# Design review: an antibody Fv against an Actinopolymorpha dioxygenase family protein

The target is a 2,4'-dihydroxyacetophenone dioxygenase family protein from Actinopolymorpha.

Target sequence: MTERQRQPANSADSADIVFGKVTESEGVLQEIAIAAMPDDDRIWVEQEKDVWFRPLMFNTVVGQWCNLLRVTRSGVVSRHRHPAAVYGYVIKGKWHYYEHPWVAEAGHFVYEPPGEIHTLTVPEDCSEMVTFFNITGAMIYLDADGRQIGYEDVWTKIELCRAHYAKVGLGADFVEQFIR

Starting heavy (HC) and light (LC) chains, each numbered sequentially: VH: EVQLVESGPALVKPTQTLTLTCSFSGFSLSASRTSISWIRQPPGKALEWLALIDLNQDSGYITYSSSLKTRLTISKDTSKSQVVLTMTNMDPVDTATYYCARDRFIEEVYAWAFDLWGRGTLVTVSS VL: QPVLTQPPSASGTPGQRVTISCSGSSSNIGFDSVSWYQQVPGTAPKLLIYGNNQRPSGVPDRFSGSKSATSASLAISGLQSEDEADYYCAARDISSSIPSVFGGGTKLTVL

Backbone model:
Amino acid sequence: MTERQRQPANSADSADIVFGKVTESEGVLQEIAIAAMPDDDRIWVEQEKDVWFRPLMFNTVVGQWCNLLRVTRSGVVSRHRHPAAVYGYVIKGKWHYYEHPWVAEAGHFVYEPPGEIHTLTVPEDCSEMVTFFNITGAMIYLDADGRQIGYEDVWTKIELCRAHYAKVGLGADFVEQFIR
Amino acid sequence: EVQLVESGPALVKPTQTLTLTCSFSGFSLSASRTSISWIRQPPGKALEWLALIDLNQDSGYITYSSSLKTRLTISKDTSKSQVVLTMTNMDPVDTATYYCARDRFIEEVYAWAFDLWGRGTLVTVSS
Amino acid sequence: QPVLTQPPSASGTPGQRVTISCSGSSSNIGFDSVSWYQQVPGTAPKLLIYGNNQRPSGVPDRFSGSKSATSASLAISGLQSEDEADYYCAARDISSSIPSVFGGGTKLTVL
């Protein structure tokens, strides 16, 4: 049984120092270290036709989630507003936002400031994109006129996972391993 | 007070490298999303988009026409308010008027448009 | 070939209404707003219409734009001799990562 050592025995009282010792805090949550690209395709949760997410972590204390987004079609995926910052890293393929002149490609890091509206689009010469996203707060989905037509947060994403994992035979509680 | 001015040589020999400068002024980069494009027009022919560079990010995102990208380099120096286009291995078919144009996101209609054009500079490629 | 298709020429007499078409696809005109540019011979293009149907300051109200599905139209009513110019439509094409595509241009002749 491997135990964490609070202090090596070699220097318990070797120094007449005033400084306190650094120890692990009680209540530290369990870390997550997993292969982002899953071995089991059932782990991918369908958002809509040809659009999937793979959960990595749901932080219910902060209202934050991390996932991979996988799109296997070209065209417009969604128009949405981010009330809080989003961080992205492109793993495969490419995509762009109508509202910006740049294209995000594999190996690119993207910072999306709070409050922006984005129309996420996959170009026709791209058959598949996969992007890591760290999202805080919410995704507010919009129609072409800017009216809200949908809403996502960490809790709605958890419920999507529960429903999907029950349906595909992994069990509704399969999502619990990603929740912090 | 808002303007774009192209500068560069009027005559270039085949195989030489063309360098064009677009000097811009009067822009508030923090107010709207803005990029500078280079667009050319051979005599009597249609407009052809060449390249763009984003002005709103320090690193600047760059996009090139796919058919010409191996010959084009675009850069900016915001301290001099300039955008520079370089085109290698010039050929007589590259004879054209070269424009720089501002592509701006117009929030009121949620759309992009080239709302400001330079006067253009004619570049003739001839031996 | 240009991604957006325009007739290569159009003509009219003073006072007439002339329309110039611009045909595209769902990834450009079908998604994005159309802009139009007027180029008087020997001059730079200038913005004539943006956001499908909006005129910048200084553009007469006899110029109008419209869009339906994957096509756009520029209309010029009360045609005048100074309207003799080349007209270009433009839109973004979200399918190709190209930030702007132009039509092939229409040469308008005022008879």
């Amino acid at each position: 049984m491997t135990e964490r050592q609070r202090q090596p025995a070699n220097s318990a009282d070797s120094a007449d120092i005033v400084f306190g010792k650094v120890t692990e805090s009680e209540g530290v949550l369990q870390e997550i270290a997993i292969a982002a690209m899953p071995d089991d395709d059932r782990i991918w949760v369908e958002q809509e036709k040809d659009v999937w997410f793979r959960p990595l972590m749901f932080n219910t204390v902060v209202g934050q989630w991390c996932n991979l987004l996988r799109v296997t079609r070209s065209g417009v995926v969604s128009r949405h507003r981010h009330p809080a910052a989003v961080y992205g890293y492109v793993i495969k393929g490419k995509w762009h936002y109508y509202e910006h002149p740049w294209v995000a490609e594999a190996g690119h890091f993207v910072y999306e400031p709070p409050g922006e509206i984005h129309t996420l689009t996959v170009p026709e010469d791209c058959s598949e994109m996969v992007t890591f996203f760290n999202i805080t707060g919410a995704m507010i989905y919009l129609d072409a006129d800017g009216r809200q037509i949908g809403y996502e947060d960490v809790w709605t994403k958890i419920e999507l996972c529960r429903a999907h994992y029950a349906k595909v035979g992994l069990g509704a509680d399969f999502v619990e391993q990603f929740i912090r | 007070e808002v303007q774009l001015v192209e500068s560069g040589p009027a005559l270039v020999k085949p195989t030489q490298t063309l360098t064009l400068t677009c000097s811009f002024s009067g822009f508030s980069l923090s107010a709207s999303r803005t990029s500078i494009s280079w667009i050319r027009q051979p005599p009597g022919k249609a407009l052809e988009w060449l390249a763009l560079i984003d002005l709103n990010q320090d690193s600047g995102y760059i996009t090139y026409s796919s058919s010409l990208k191996t010959r084009l380099t675009i850069s900016k120096d915001t301290s001099k308010s300039q955008v520079v286009l370089t085109m290698t291995n010039m050929d007589p078919v590259d004879t054209a008027t070269y424009y720089c144009a501002r592509d701006r996101f117009i929030e009121e209609v949620y759309a992009w448009a080239f709302d400001l054009w330079g006067r253009g500079t004619l570049v003739t490629v001839s031996s | 070939q240009p991604v957006l298709t325009q007739p290569p020429s159009a003509s009219g007499t003073p006072g007439q209404r002339v329309t110039i078409s611009c045909s595209g696809s769902s990834s450009n005109i079908g998604f994005d707003s159309v802009s139009w540019y007027q180029q008087v011979p020997g001059t730079a293009p200038k913005l004539l219409i943006y956001g499908n149907n909006q005129r910048p300051s200084g553009v007469p109200d006899r110029f109008s734009g419209s869009k339906s599905a994957t096509s756009a139209s520029l209309a010029i009513s009360g045609l005048q001799s100074e309207d003799e110019a080349d007209y270009y439509c433009a839109a973004r094409d979200i399918s190709s990562s190209i930030p702007s595509v132009f039509g092939g241009g229409t040469k308008l002749t005022v008879l």

All structures and binding outcomes here are computed predictions, and none has been tested by experiment.

## LC S33A

Predicted affinity after LC S33A stays about level with that of the starting design, which remains the running best. Neither serine nor alanine at this CDR-L1 position makes a steady contact with the target, so the hydroxyl appears dispensable. Elsewhere, HC Phe105 settles against target Glu99 without an evident benefit.

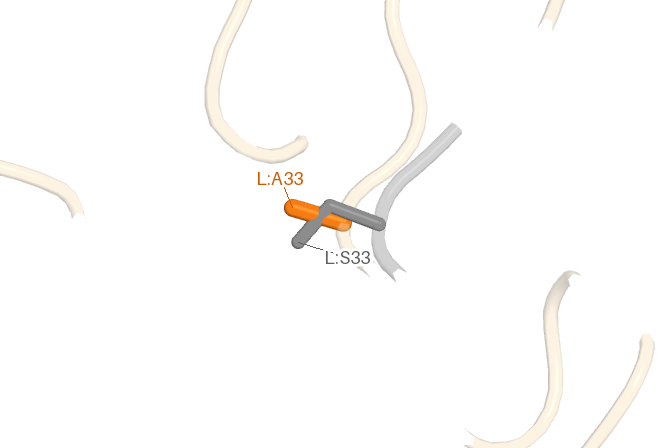
LC S33A, with the old side chain in gray and the new in orange; target residues, blue in close-ups, are too distant to appear here. Dashes in these pictures mark polar contacts in a single prediction; the discussion ignores those that don't recur across predictions.

## HC D54T + HC F105T + LC I94V

Grafting these substitutions onto the running best is predicted to loosen its grip on the target. Beforehand, HC Asp54 in CDR-H2 rests against target Pro101, and HC Phe105 in CDR-H3 grazes target Tyr98 and Glu99. LC Ile94 in CDR-L3 touches target Thr121 and hydrogen-bonds through its backbone to target His96.

The variant has no reliable pose and is dropped. Smaller side chains at HC 105 and LC 94 may cover less surface, but no single substitution can be blamed.

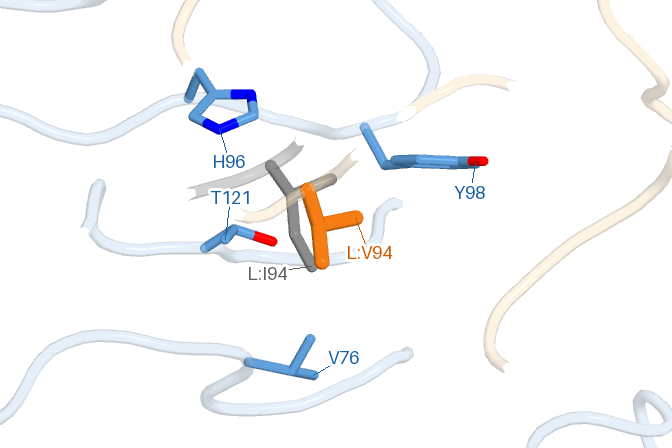
LC I94V with target Val76, His96, Tyr98 and Thr121.

## HC T34S + HC Y110H + LC N52D

This combination is expected to improve binding, and it becomes the running best. In CDR-H3, HC Tyr110 lies against target Arg79, Tyr98 and Glu99 and hydrogen-bonds to Glu99. Histidine keeps that bond and the Tyr98 and Glu99 contacts while exchanging Arg79 for target Ile117. HC Phe105 also packs against target Glu99.

A smaller polar ring may fit this site more easily. Neither HC 34 in CDR-H1 nor LC 52 in CDR-L2 steadily touches the target before or after, but indirect effects are possible, so the credit belongs to the set.

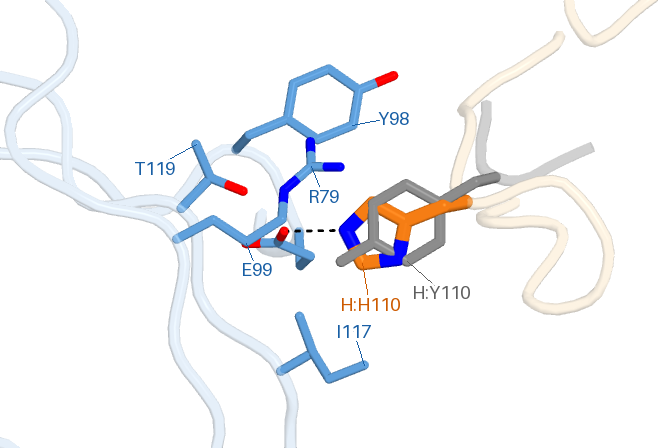
HC Y110H with target Arg79, Tyr98, Glu99, Ile117 and Thr119.

## LC F31L + LC S95D

Relative to the running best, computed affinity decreases with this pair, which is not kept. LC Phe31 in CDR-L1 covers target Val76, Tyr98 and Thr119, while LC Ser95 in CDR-L3 sits against target Glu124, their backbones hydrogen-bonded.

The new contacts cannot be modelled with confidence. Leucine gives up a flat aromatic face, and aspartate brings negative charge toward a glutamate; either could account for the loss.

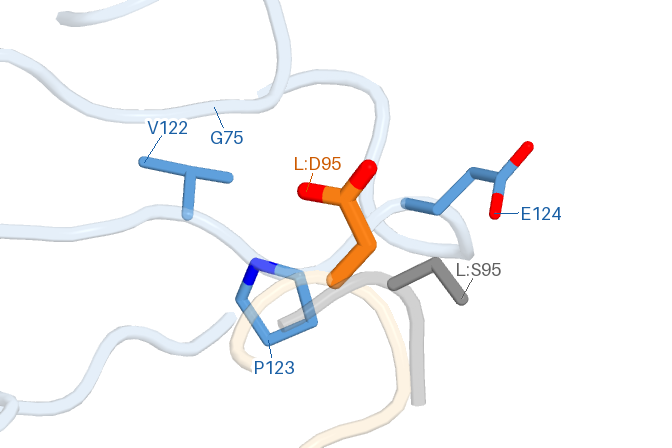
LC S95D with target Gly75, Val122, Pro123 and Glu124.

## HC Y61W

Placing HC Y61W on the running best weakens its modelled hold on the target, so tyrosine stays. HC Tyr61 in CDR-H2 lies along target Pro101, Trp102 and Val103. The variant yields no dependable pose. Aromatic character alone is evidently insufficient, perhaps because the larger indole fits this surface poorly.

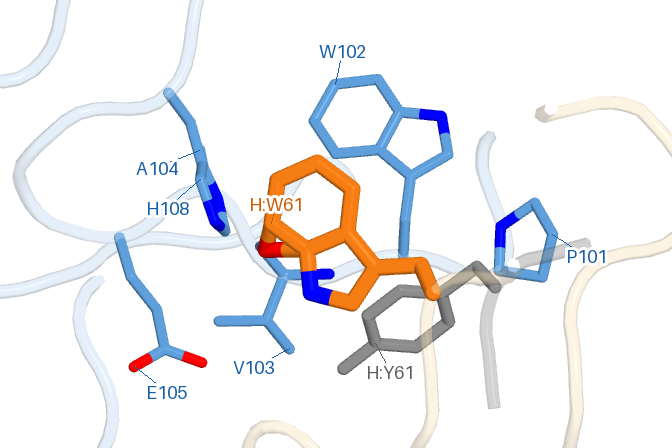
HC Y61W beside target Pro101 through Glu105 and His108.

## HC Y61V

HC Y61V is predicted to impair binding and is set aside. Its bound arrangement is uncertain, but a short, branched valine probably cannot span target Pro101, Trp102 and Val103 as tyrosine does. With both a larger and a smaller hydrophobic residue faring worse, shape seems to matter here.

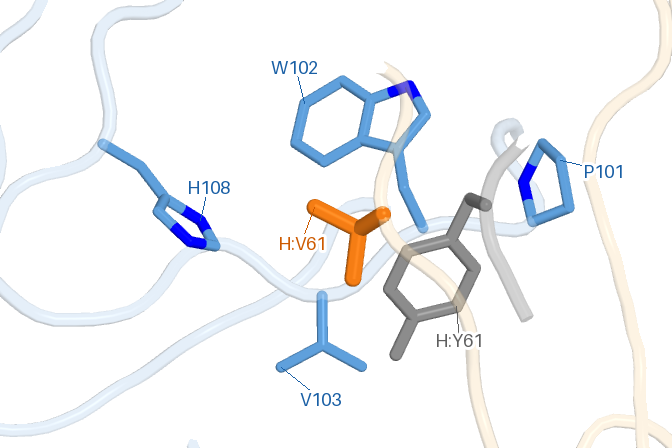
HC Y61V with target Pro101, Trp102, Val103 and His108.

## HC S32R + HC G60N + HC H110Y

Predicted affinity is roughly maintained after these substitutions, and the running best is unchanged. HC Ser32 in CDR-H1 has no steady partner, whereas arginine forms a salt bridge with target Glu116. HC 60 in CDR-H2 makes no lasting contact as either residue.

Restoring HC Tyr110 trades target Ile117 for Arg79, keeps the bond to Glu99 and adds a backbone hydrogen bond to target Tyr98. Gains and losses may cancel, or each may be small; the added polar contacts bring no net advantage.

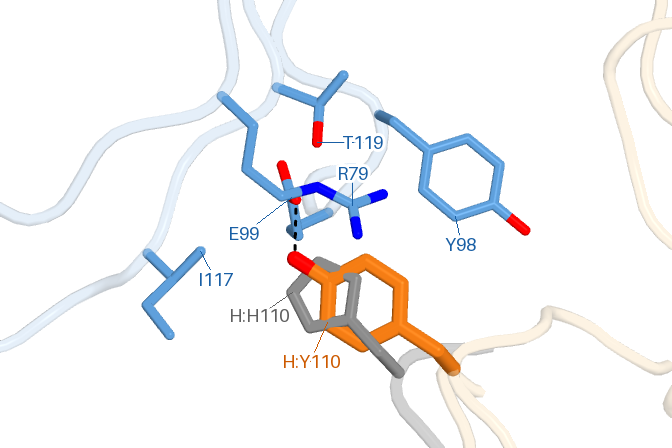
HC H110Y with target Arg79, Tyr98, Glu99, Ile117 and Thr119.

## LC D32N

Grafting LC D32N onto the running best loosens its predicted grip, and aspartate is retained. LC Asp32 in CDR-L1 both touches and hydrogen-bonds to target Tyr98. Asparagine is similar in size but neutral, with a donor group in place of one accepting oxygen. That may disturb the local bonding, although there is no trustworthy pose to confirm it.

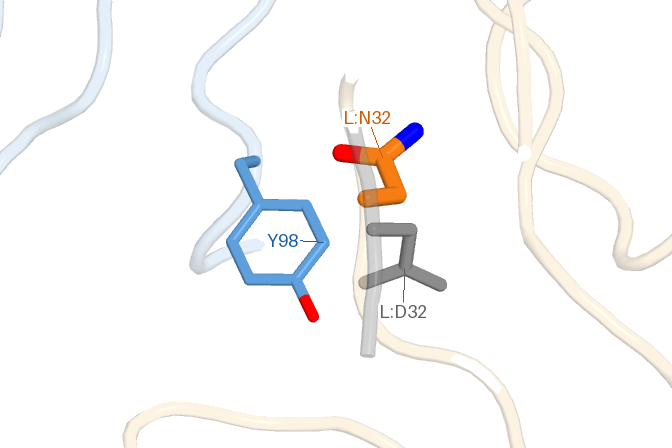
LC D32N with target Tyr98.

## HC Q57V + HC Y61L

This CDR-H2 pair is expected to impair binding and is discarded. HC Gln57 only brushes target Trp102, while HC Tyr61 covers target Pro101 through Val103. The variant cannot be placed reliably. Losing the tyrosine is a plausible cause, given the single substitutions there, but HC Q57V may contribute.

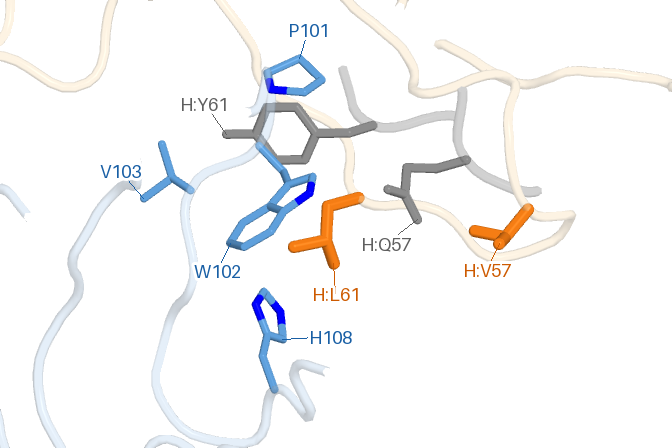
HC Q57V + HC Y61L with target Pro101, Trp102, Val103 and His108.

## HC Y61D + LC R92I

Computed affinity falls far below that of the running best with this pair, and neither substitution is kept. No credible pose emerges. Aspartate would put a small, charged group against the largely nonpolar target patch that HC Tyr61 covers. Isoleucine would shorten LC Arg92, a CDR-L3 residue that leans on target Tyr98. The variant may therefore disrupt separate parts of the interface at once.

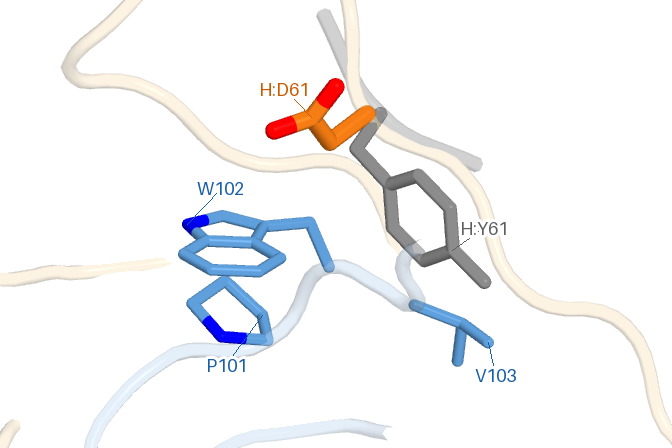
HC Y61D with target Pro101, Trp102 and Val103.

## HC R33L + LC D32T

Adding this pair leaves the modelled grip about the same, so the running best stands. HC Arg33 in CDR-H1 hydrogen-bonds to the backbone of target Glu99 and rests on target His100; leucine merely skims both. LC Thr32 still touches target Tyr98 but lacks the aspartate's hydrogen bond, and LC Phe31 loses its contact with that tyrosine.

Neither hydrogen bond appears essential in this combination. Lost charge alone is thus an unlikely explanation for the LC D32N result, and the contacts do not show why threonine is tolerated.

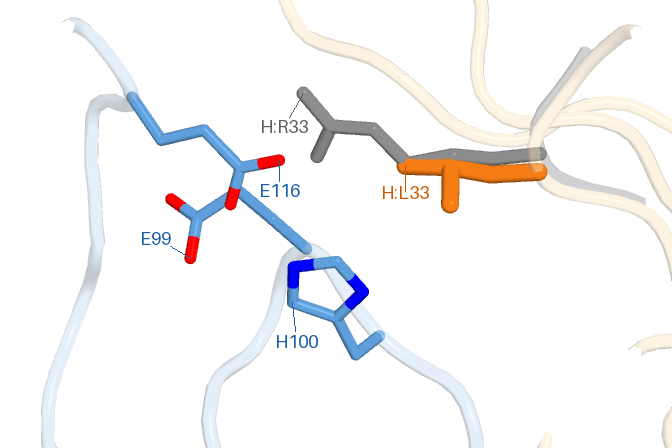
HC R33L with target Glu99, His100 and Glu116.

## HC R33F + HC Y61H + LC R92L

These substitutions are predicted to impair binding severely and are not carried forward. They replace the residues that meet target Glu99 and His100 (HC Arg33), Pro101 through Val103 (HC Tyr61) and Tyr98 (LC Arg92), and the resulting contacts are unresolved.

Histidine may be too small and polar to stand in for this tyrosine. Changing HC 61 and LC 92 together again accompanies a large loss, though the individual effects cannot be separated.

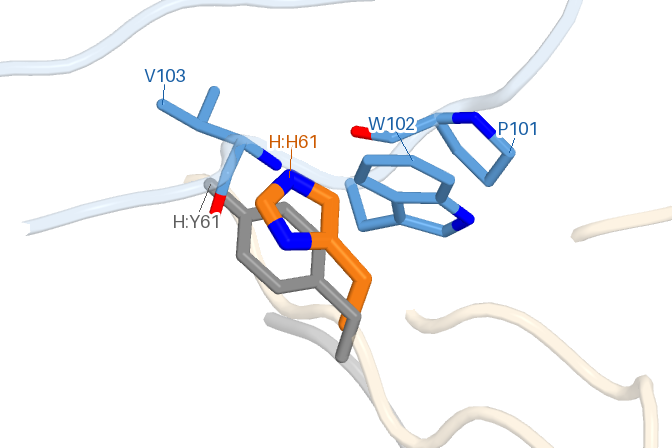
HC Y61H, laid onto the earlier design's pose, with target Pro101, Trp102 and Val103.

## LC S95P

Predicted affinity drops sharply after LC S95P, and the running best keeps serine. LC Ser95 contacts target Glu124 and shares a backbone hydrogen bond with it. Proline has no amide hydrogen and restricts backbone geometry, so it may prevent such bonding or distort CDR-L3. Without a reliable pose, both explanations remain inferences.

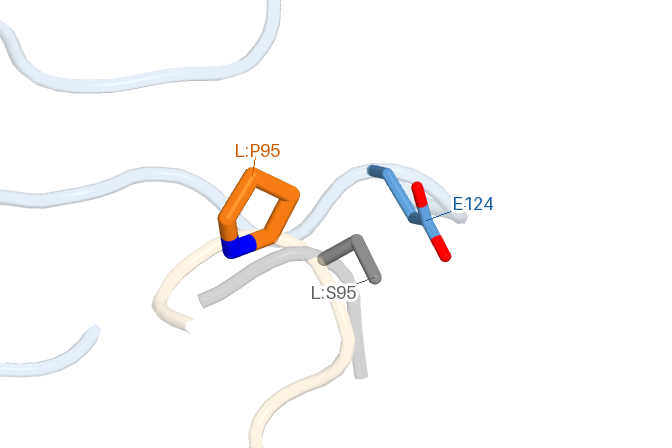
LC S95P with target Glu124.

## HC S32R + LC F31Y

Grafting this pair onto the running best greatly tightens its predicted grip, and both substitutions are carried forward. LC Tyr31 preserves the phenylalanine's contacts with target Val76 and Tyr98, shifts from target Thr119 to Thr121, and hydrogen-bonds to the latter. HC Arg32, like the serine before it, has no steady contact in this model.

Elsewhere, HC His110 gains packing and a hydrogen bond with target Arg79, and LC Ser27 bonds to target Glu124. HC Arg33 loses its bond to the target Glu99 backbone, and LC Ser95 releases Glu124, which suggests that proline's cost involves more than that contact.

Keeping a ring while adding a bonding hydroxyl is the most visible explanation for the gain, but LC F31Y is not tested alone.

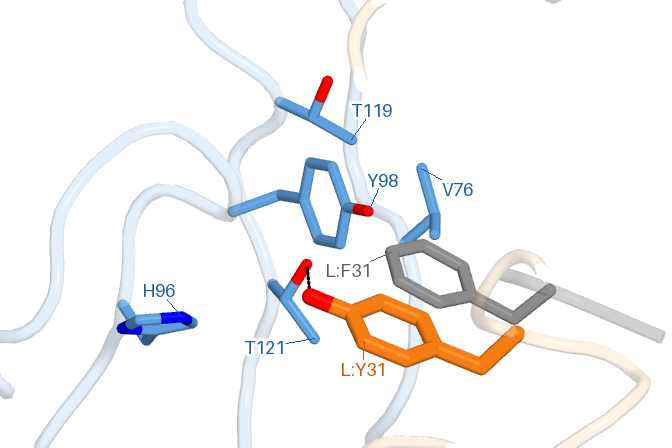
LC F31Y with target Val76, His96, Tyr98, Thr119 and Thr121.

## LC I98F

LC I98F is expected to improve binding and joins the running best. Isoleucine at this CDR-L3 position touches only target His96, whereas phenylalanine also reaches target Val103, Thr121 and Pro123. LC Tyr31 gains a hydrogen bond to target His96 as well. The broader ring probably covers surface that isoleucine leaves exposed.

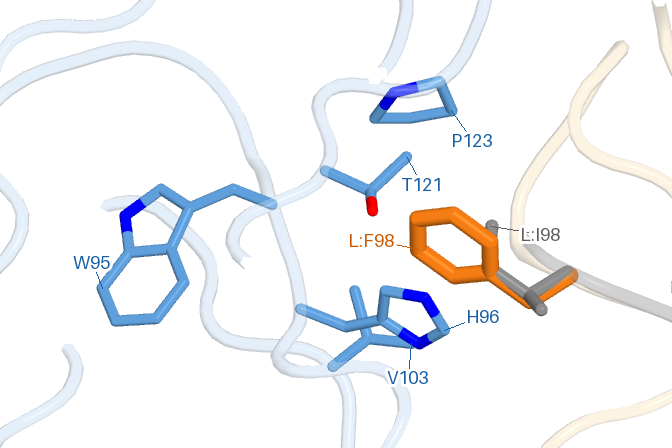
LC I98F with target Trp95, His96, Val103, Thr121 and Pro123.

## The final design and what the predictions favor

The overall best carries HC S32R + HC T34S + HC Y110H + LC F31Y + LC N52D + LC I98F. It is predicted to bind far better than the start, with a confidently modelled interface.

Final sequences: VH: EVQLVESGPALVKPTQTLTLTCSFSGFSLSARRSSISWIRQPPGKALEWLALIDLNQDSGYITYSSSLKTRLTISKDTSKSQVVLTMTNMDPVDTATYYCARDRFIEEVHAWAFDLWGRGTLVTVSS VL: QPVLTQPPSASGTPGQRVTISCSGSSSNIGYDSVSWYQQVPGTAPKLLIYGDNQRPSGVPDRFSGSKSATSASLAISGLQSEDEADYYCAARDISSSFPSVFGGGTKLTVL

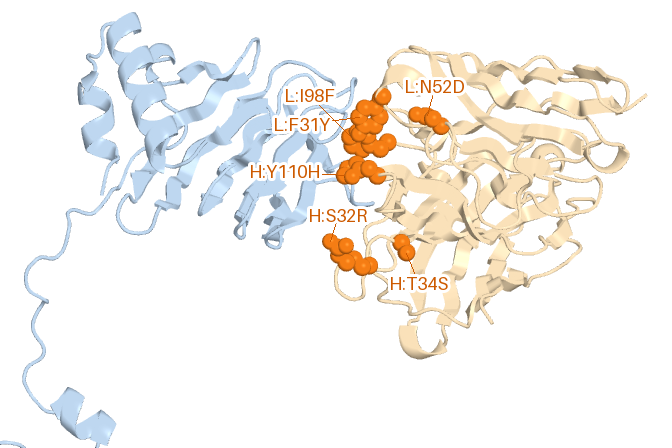
The final complex, with the target pale blue, the binder pale orange and side chains that differ from the start as orange spheres.

The predictions favor surrounding target Tyr98 and Glu99 with rings. HC Phe105, His110 and Trp112 all pack there, with His110 hydrogen-bonding to Glu99 and the never-varied Trp112 to Tyr98. Around target His96 and Thr121, they favor a hydroxyl-bearing aromatic at LC 31 and a broad hydrophobic ring at LC 98. Beside target Trp102, they favor keeping HC Tyr61, since every variant that replaces it fares worse.

Polar contacts complete the final model. HC Arg32 and Arg33 form salt bridges with target Glu116, while the LC Ile94 and Ser95 backbones bond to those of target Glu124 and Asp125. These pairings shift between designs, so their individual value is less certain.

The predictions argue most directly against replacing HC Tyr61, placing proline at LC 95 or placing asparagine at LC 32. On the weaker evidence of combined substitutions, they also discourage aliphatic replacements at LC 31 or LC 92 and an acidic side chain at LC 95.